# Recognition of a CENP-V/GFA domain protein by a minibinder

An arginine projects from a strand of the target, a CENP-V/GFA domain-containing protein from Hyphomicrobiales, offering a partner both a positively charged tip and a hydrocarbon stem. Variants of a 94-residue minibinder were compared against the surface around it. All structures and changes in binding described here were computed with a model, and none was measured.

Target sequence: MENKGQCYCGQVTFTVTGEPVRMAACHCNACRRLSGTGHLVQAFYKKDQVHIKGDTKSFDAPADSGNMRTRHFCPVCGSRLFSENEKLPDIIGIAVGAFDNSDWFKPQIALYSSERPIWDYMDPELKTADHMT

Starting binder sequence: GKYTDSETVYVKFSDGSEAITTIYAYEEDGKSRFRLVIEANGEETSKDYKSAKDLLEFLAKNSDIMLSFKKVFQESKNKAFQELLVEYDKALMD

Predicted complex (target, then binder):
Amino acid sequence: MENKGQCYCGQVTFTVTGEPVRMAACHCNACRRLSGTGHLVQAFYKKDQVHIKGDTKSFDAPADSGNMRTRHFCPVCGSRLFSENEKLPDIIGIAVGAFDNSDWFKPQIALYSSERPIWDYMDPELKTADHMT
Amino acid sequence: GKYTDSETVYVKFSDGSEAITTIYAYEEDGKSRFRLVIEANGEETSKDYKSAKDLLEFLAKNSDIMLSFKKVFQESKNKAFQELLVEYDKALMD
């Protein structure tokens, strides 16, 4: 199985082989600000499943947990594409909206659902988890 | 016994090495506890962990173990294993 995607302008492209290891949505403050929406959705892969062409720019910032996270975007068009958590060095997250076909995406959990804005729709049957302290 | 449940999986690491890995769940003072047992190359190692977060901090160094448990944990009704899945999901999305 092979899935492909790109940034908005097409200068960065990627191909994944095999199934994502996890698919999730997150409503936390950082994810809302990063996406500009009510939640962020990502599909996660082992890095050896992913082949990237083109150059990204990145920035490092702590997530809400304090763990350092590197977020990659296209320097030409600004599309957010990939994310890495230093805690999980063999895993890469891919912005679901960057895939050419994303109809296979079915999030398995919604995190920080108590922070979901009232206007933000999510499937009410989706498993949820709130803050963990 | 004190264990509320256990799961055993065969783990094949990306370097080609293999291990039989068991995670035991138990409860102490109302909190989930874990024991991780790894059997590889005729040797066995084990360690107890005080929380799902603590166990995940170890497992996150290389995701092969956690990913080998993914399906059995997704299907499990055990509270402690579900807590471990949530910690993994938080690390992914964090």

That arginine, target Arg22, lay against the binder's second and third helices. The second helix also met target Val21, Lys46 and Asp90, while the end of the third reached a nonpolar patch that included target Phe44, Leu88, Ile91 and Leu111.

## 1. Leu92 to Ser

Binder Leu92, near the end of the third helix, packed against target Arg22, Phe44, Leu88 and Ile91, and its backbone hydrogen-bonded to Arg69. Serine was predicted to weaken binding greatly. The mutant could not be placed reliably on the target, probably because a small hydroxyl group cannot cover so much nonpolar surface.

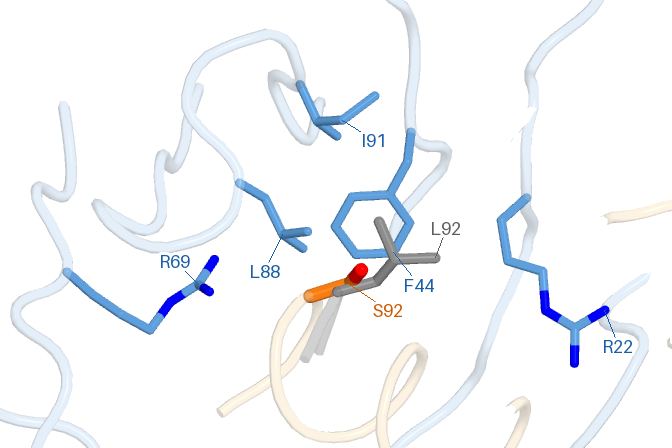
Leu92 to Ser, with the old side chain in gray, the new one in orange, and target Arg22, Phe44, Arg69, Leu88 and Ile91 in blue. Only one of the repeated predictions is pictured each time, with dashes for its possible hydrogen bonds; the discussion ignores those that don't recur across predictions.

## 2. Ala91 to Gln

The neighboring binder residue, Ala91, touched target Leu88 and made backbone hydrogen bonds to Arg69 and Asn85. The glutamine mutant came out far behind in the prediction. No dependable complex emerged, leaving the cause unclear; a neutral amide may have gained too little here to repay the cost of accommodating it.

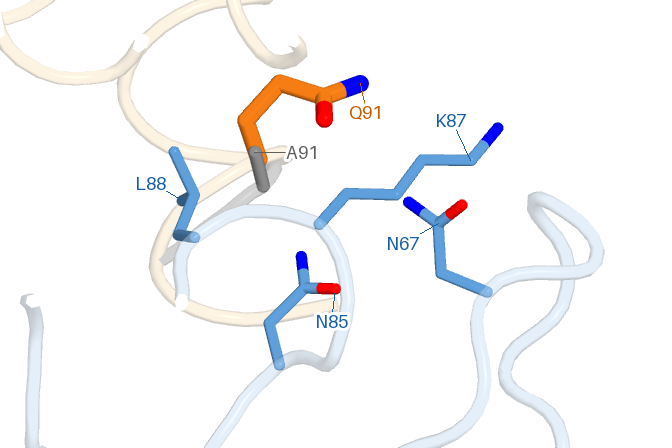
Ala91 to Gln, beside target Asn67, Asn85, Lys87 and Leu88.

## 3. Ala91 to Met and Asp94 to Pro

Binder Ala91 changed along with the terminal Asp94, which touched target Ala63 and hydrogen-bonded to Ser65, Asn67 and Arg69. This mutant was a poorer predicted binder, and its placement was uncertain. Proline cannot reproduce aspartate's side-chain hydrogen bonds, a plausible cost, although methionine may also have contributed.

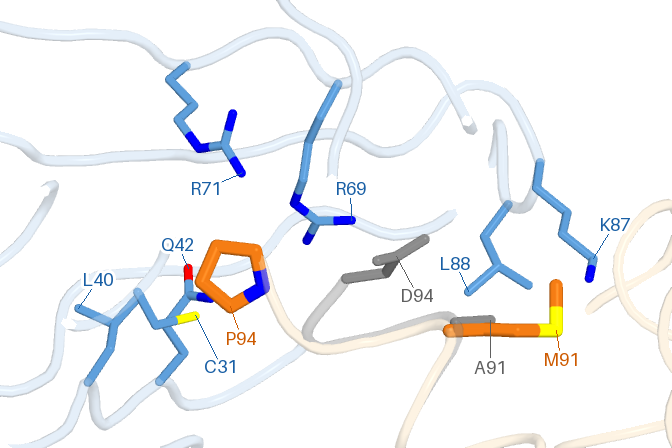
Ala91 to Met and Asp94 to Pro, laid onto the earlier design's pose near target Gln42, Arg69, Arg71, Lys87 and Leu88.

## 4. Leu92 to Ile

An isomer replaced binder Leu92 in its seat among target Arg22, Phe44, Leu88 and Ile91. Predicted binding was essentially unchanged. Isoleucine kept only the Phe44 and Leu88 contacts, while shifts elsewhere brought binder Met93 against target Arg22. An aliphatic group of the same size apparently sufficed, but the starting sequence remained the best design so far.

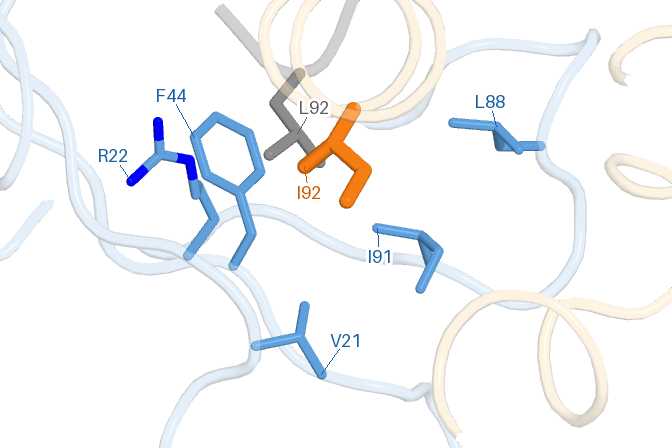
Leu92 to Ile, among target Val21, Arg22, Phe44, Leu88 and Ile91.

## 5. Glu87 to Tyr and Met93 to Val

In the binder's third helix, Glu87 only grazed target Met132, whereas Met93 lay across target Ala24, Ala25, Cys26, Phe44 and Leu111. Together the mutations were predicted to weaken binding, and they gave no well-defined complex. Short, branched valine may have lacked methionine's reach, though its effect could not be separated from tyrosine's.

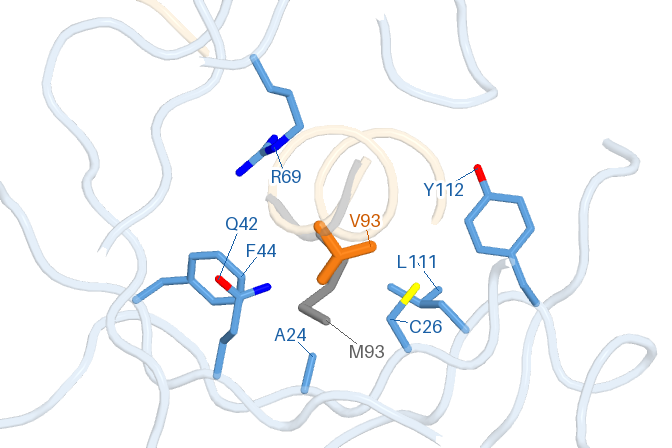
Met93 to Val, with target Ala24, Cys26, Phe44 and Leu111.

## 6. Tyr88 to Glu

Binder Tyr88, also in the third helix, rested on target Leu88. Glutamate made a much poorer predicted binder, with no reliable bound arrangement. Exchanging an aromatic ring for a carboxylate probably removed packing and put charge in a nonpolar setting.

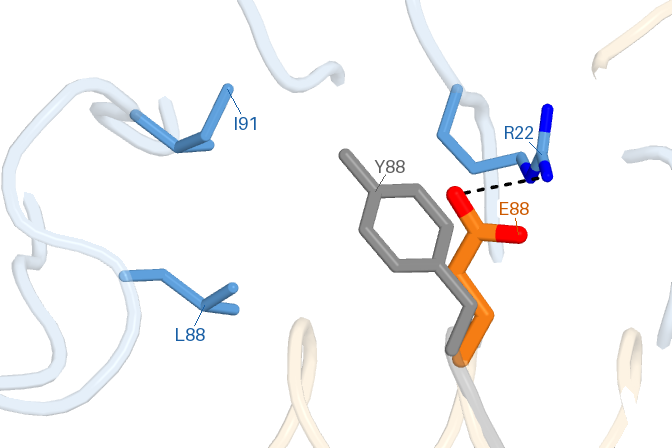
Tyr88 to Glu, facing target Arg22, Leu88 and Ile91.

## 7. Leu67 to Ile and Gln74 to Asp

Both mutations fell in the binder's second helix, where Leu67 touched target Val21 and Lys46, and Gln74 leaned on target Arg22. The mutant came out ahead in the prediction and became the best design so far, carrying both changes forward.

Ile67 kept leucine's partners, while Asp74 formed a salt bridge with target Arg22. Nearby, binder Lys70 traded its hydrogen bond to the backbone of target Val21 for packing. The new charge pair was a likely source of the gain, but neither mutation was examined alone.

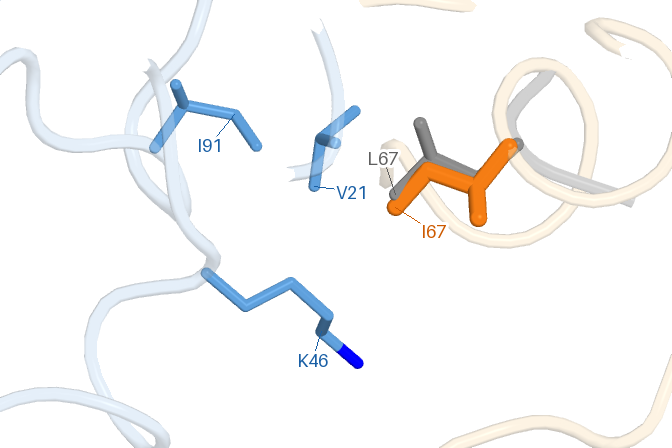
Leu67 to Ile, against target Val21, Lys46 and Ile91.

## 8. Asp64 to Met

Binder Asp64, in the second helix, formed a salt bridge with target Lys46. Methionine was predicted to weaken binding sharply. It merely brushed the lysine, and binder Ser63 lost its backbone hydrogen bond to target Asp90 and its contact with Ile91. The charge pair seemed to help secure this end of the helix.

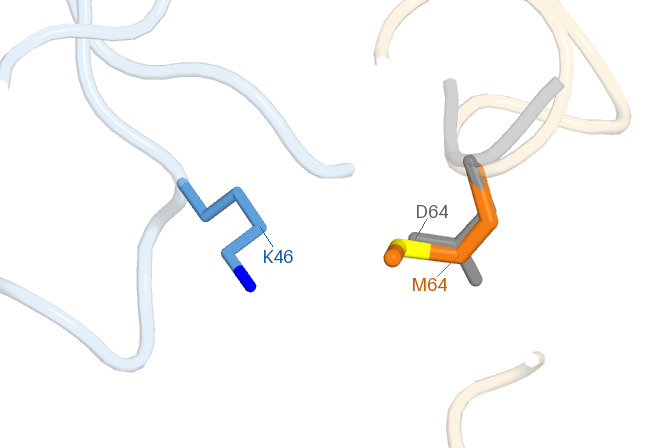
Asp64 to Met, opposite target Lys46.

## 9. Leu92 to Phe

An aromatic ring replaced binder Leu92 against target Arg22, Phe44, Leu88 and Ile91. The prediction put this mutant far behind the best design so far and did not settle its position. Taken with serine and isoleucine, the result suggested that this site selected for size and shape as well as nonpolar character.

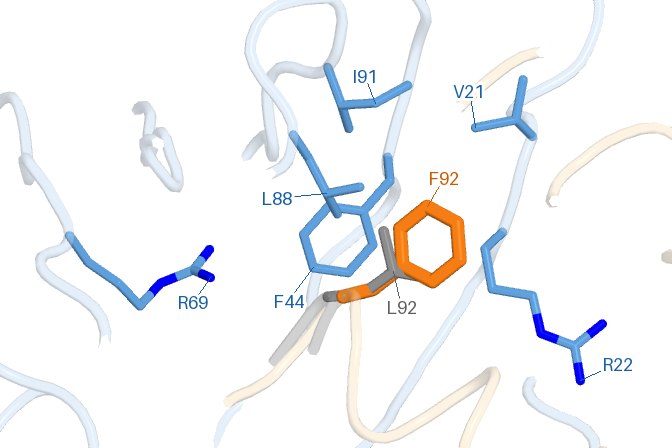
Leu92 to Phe, with target Arg22, Phe44, Leu88 and Ile91.

## 10. Ser63 to Ile

From the second helix, binder Ser63 hydrogen-bonded to target Asp90 through both side chain and backbone, and touched Ile91. The isoleucine mutant was a far poorer predicted binder. It retained the packing but lost the hydrogen bonds, suggesting that added hydrocarbon was no substitute for a small hydroxyl donor beside the carboxylate.

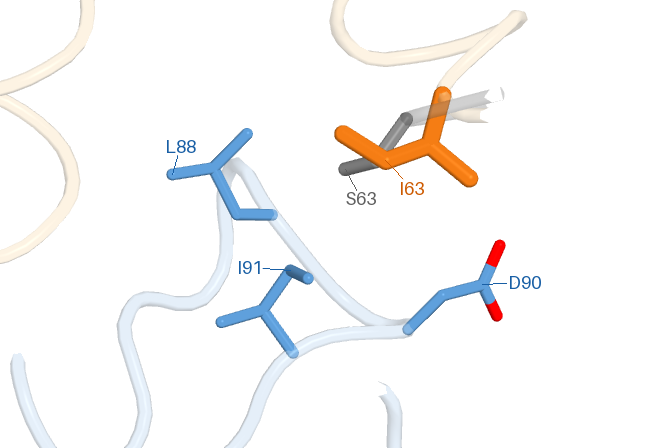
Ser63 to Ile, near target Leu88, Asp90 and Ile91.

## 11. Leu56 to Tyr

Leu56, in the binder's first helix, had no consistent contact with the target. With tyrosine there, predicted binding weakened greatly. The ring reached target Leu88, while binder Ala60 lost that partner and binder Ser63 lost its backbone bond to target Asp90. The larger residue may have displaced its neighbors or disturbed the binder's own packing.

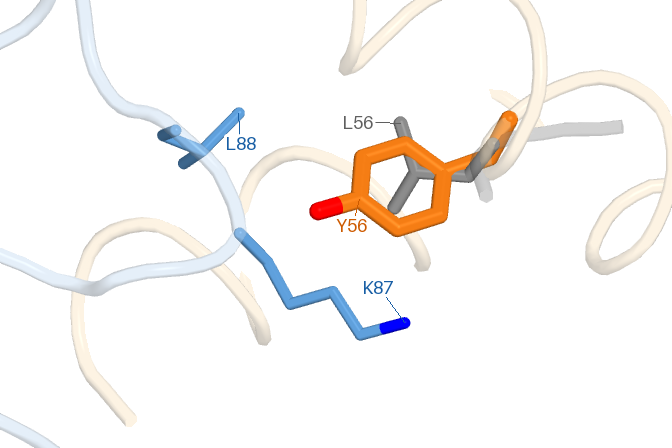
Leu56 to Tyr, beside target Lys87 and Leu88.

## 12. Asp89 to Leu and Lys90 to Glu

In the third helix, binder Asp89 made a salt bridge with target Arg22 and touched Ile109 and Leu111. Binder Lys90 lay against target Leu111 and Tyr112 and hydrogen-bonded to the backbone of Asp130 and His131. The mutant came out about level in the prediction and was not kept.

Leu89 packed against aspartate's former partners, and Glu90 retained only target Leu111. Nonpolar packing may have offset the lost polar bonds, but the contacts did not clearly explain this tolerance.

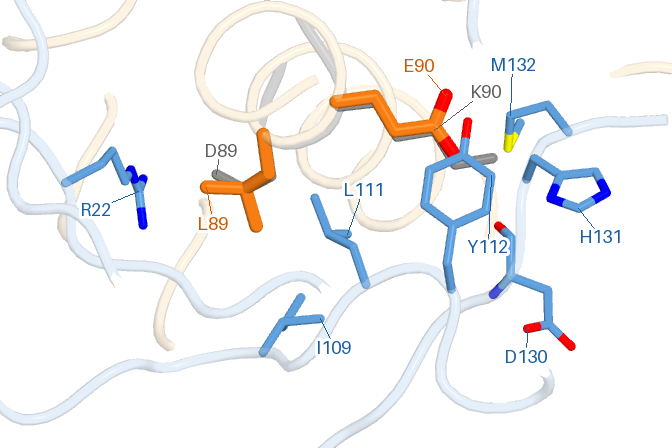
Asp89 to Leu and Lys90 to Glu, with target Arg22, Ile109, Leu111, Tyr112, Asp130 and His131.

## 13. Glu57 to Tyr and Tyr88 to Ile

Binder Glu57, in the first helix, scarcely reached target Lys87, and binder Tyr88 now only skirted target Val21, Arg22, Leu88 and Ile91. The pair of mutations was predicted to weaken binding severely. Tyr57 packed against the lysine, but Ile88 made no lasting contact, and binder Ser63 lost its hydrogen bonds to target Asp90. The ring at position 88 may have supported the interface more than its light contacts implied, consistent with its earlier replacement by glutamate.

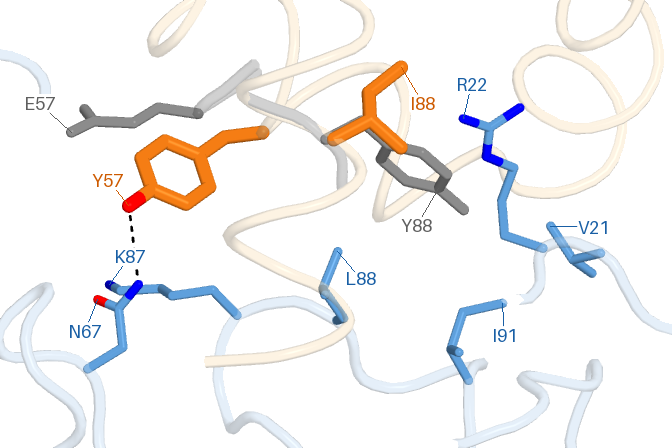
Glu57 to Tyr and Tyr88 to Ile, near target Val21, Arg22, Lys87, Leu88 and Ile91.

## 14. Glu57 to Trp

Binder Glu57, at the fringe of target Lys87, was next changed alone. The mutant was neither a better nor a poorer predicted binder and was set aside. Tryptophan lay against the lysine, while contacts with target His131 and Thr133 were lost elsewhere. Tolerance of a large ring here pointed, without proof, to Tyr88 to Ile as the costlier part of the preceding pair.

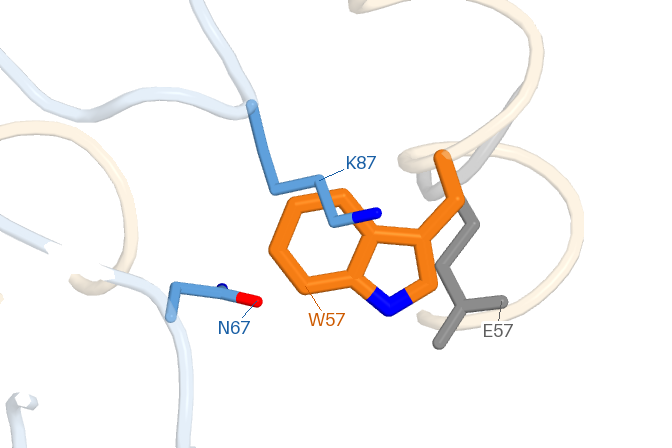
Glu57 to Trp, with target Asn67 and Lys87.

## 15. Lys61 to Glu and Leu92 to Glu

Binder Lys61, in the first helix, lightly touched target Lys87 and Pro89, while binder Leu92 occupied the patch around target Phe44. This mutant fell far behind in the prediction. Glu61 had no stable partner, and Glu92 kept target Phe44, Leu88 and the backbone bond to Arg69 but lost Arg22 and Ile91. Stripping water from a carboxylate at position 92 was the likely penalty, although position 61 could have added to it.

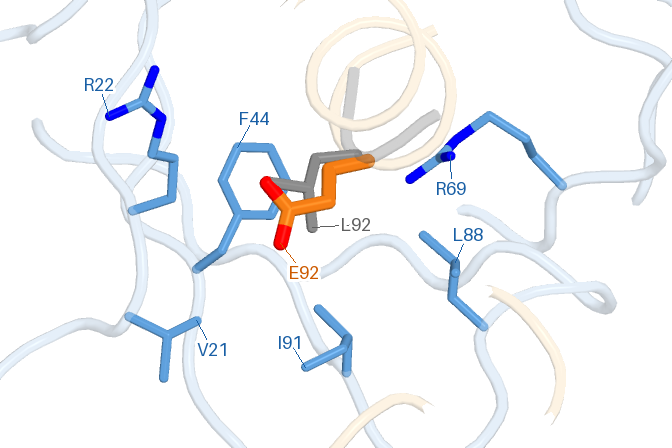
Leu92 to Glu, among target Arg22, Phe44, Arg69, Leu88 and Ile91.

## 16. Met93 to Phe

In the best design so far, binder Met93 touched target Ala24, Ala25, Cys26, Leu40, Gln42, Phe44 and Leu111. Phenylalanine left predicted binding about the same, so methionine stayed. The ring preserved all those contacts and added target Cys31. This site appeared roomier than the one at position 92, though filling it further brought no evident benefit.

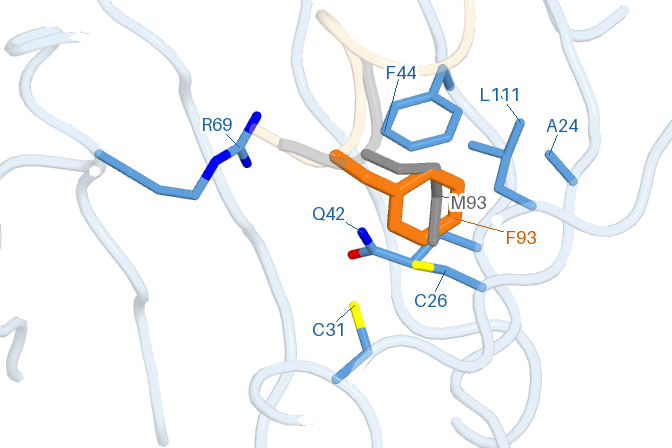
Met93 to Phe, against target Ala24, Cys26, Cys31, Gln42, Phe44 and Leu111.

## 17. Ala91 to Glu

Binder Ala91 now engaged the target through backbone hydrogen bonds to Arg69 and Asn85. Glutamate was predicted to strengthen binding and was carried forward.

Its side chain hydrogen-bonded to target Asn67 and Asn85 and packed against Lys87 and Leu88, while its backbone kept the bond to Asn85. Similarly sized glutamine had fared badly, albeit in the starting design, so the advantage probably came from negative charge near the lysine and the amide donors rather than from length alone.

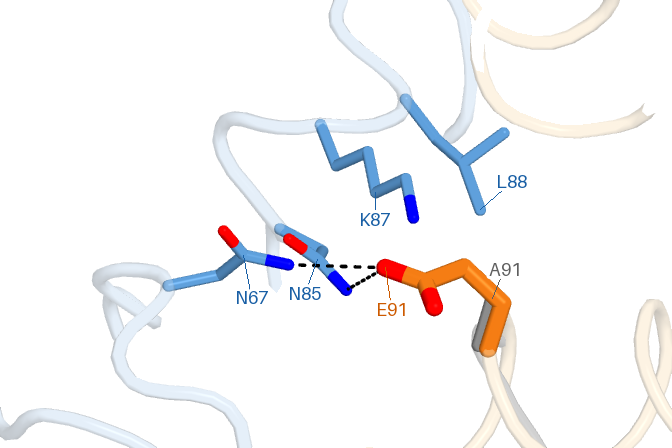
Ala91 to Glu, beside target Asn67, Asn85, Lys87 and Leu88.

## 18. Lys70 to Thr

Binder Lys70, in the second helix, packed against target Val21. Threonine gave a better predicted binder and was retained. It touched target Arg22, and binder Ile67 gained contact with target Ile91. Removing a positive charge near the arginine may have outweighed the losses elsewhere, which included the backbone bond from binder Ser63 to target Asp90. That bond had also vanished in several poorer mutants, so its loss alone was unlikely to explain them.

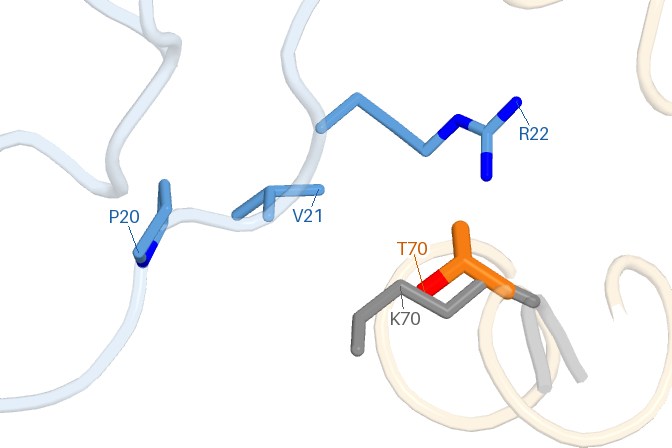
Lys70 to Thr, near target Pro20, Val21 and Arg22.

## The resulting interface

The last mutant was the best overall and a far better predicted binder than the start. It combined Leu67 to Ile, Lys70 to Thr, Gln74 to Asp and Ala91 to Glu. In its confidently modelled complex, binder Glu91 formed a salt bridge with target Lys87, although the side-chain hydrogen bonds to the asparagines were no longer seen.

Final binder sequence: GKYTDSETVYVKFSDGSEAITTIYAYEEDGKSRFRLVIEANGEETSKDYKSAKDLLEFLAKNSDIMISFTKVFDESKNKAFQELLVEYDKELMD

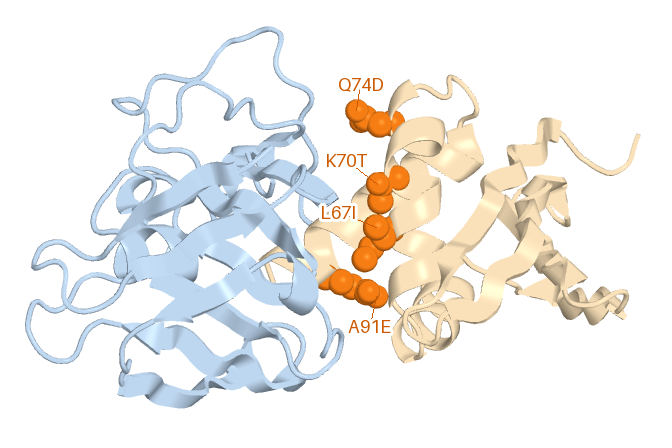
The final complex, with the target in pale blue, the binder in pale orange and the side chains that differ from the start as orange spheres.

The predictions favored a nonpolar anchor at the end of the binder's third helix: leucine or isoleucine at 92 against target Phe44 and Leu88, methionine or phenylalanine at 93, and tyrosine retained at 88. Around it they favored acids facing the target's bases, with binder Asp64 at Lys46, Glu91 at Lys87, and Asp74, introduced together with Ile67, at Arg22. Small hydroxyl-bearing residues suited binder position 63, beside target Asp90, and position 70, beside Arg22.

Binder position 57 accepted tryptophan, and 89 and 90 tolerated a joint change, without gain. The predictions disfavored a small polar or bulky aromatic residue at 92, glutamine at 91, glutamate at 88, tyrosine at 56, and nonpolar replacements for Ser63 or Asp64.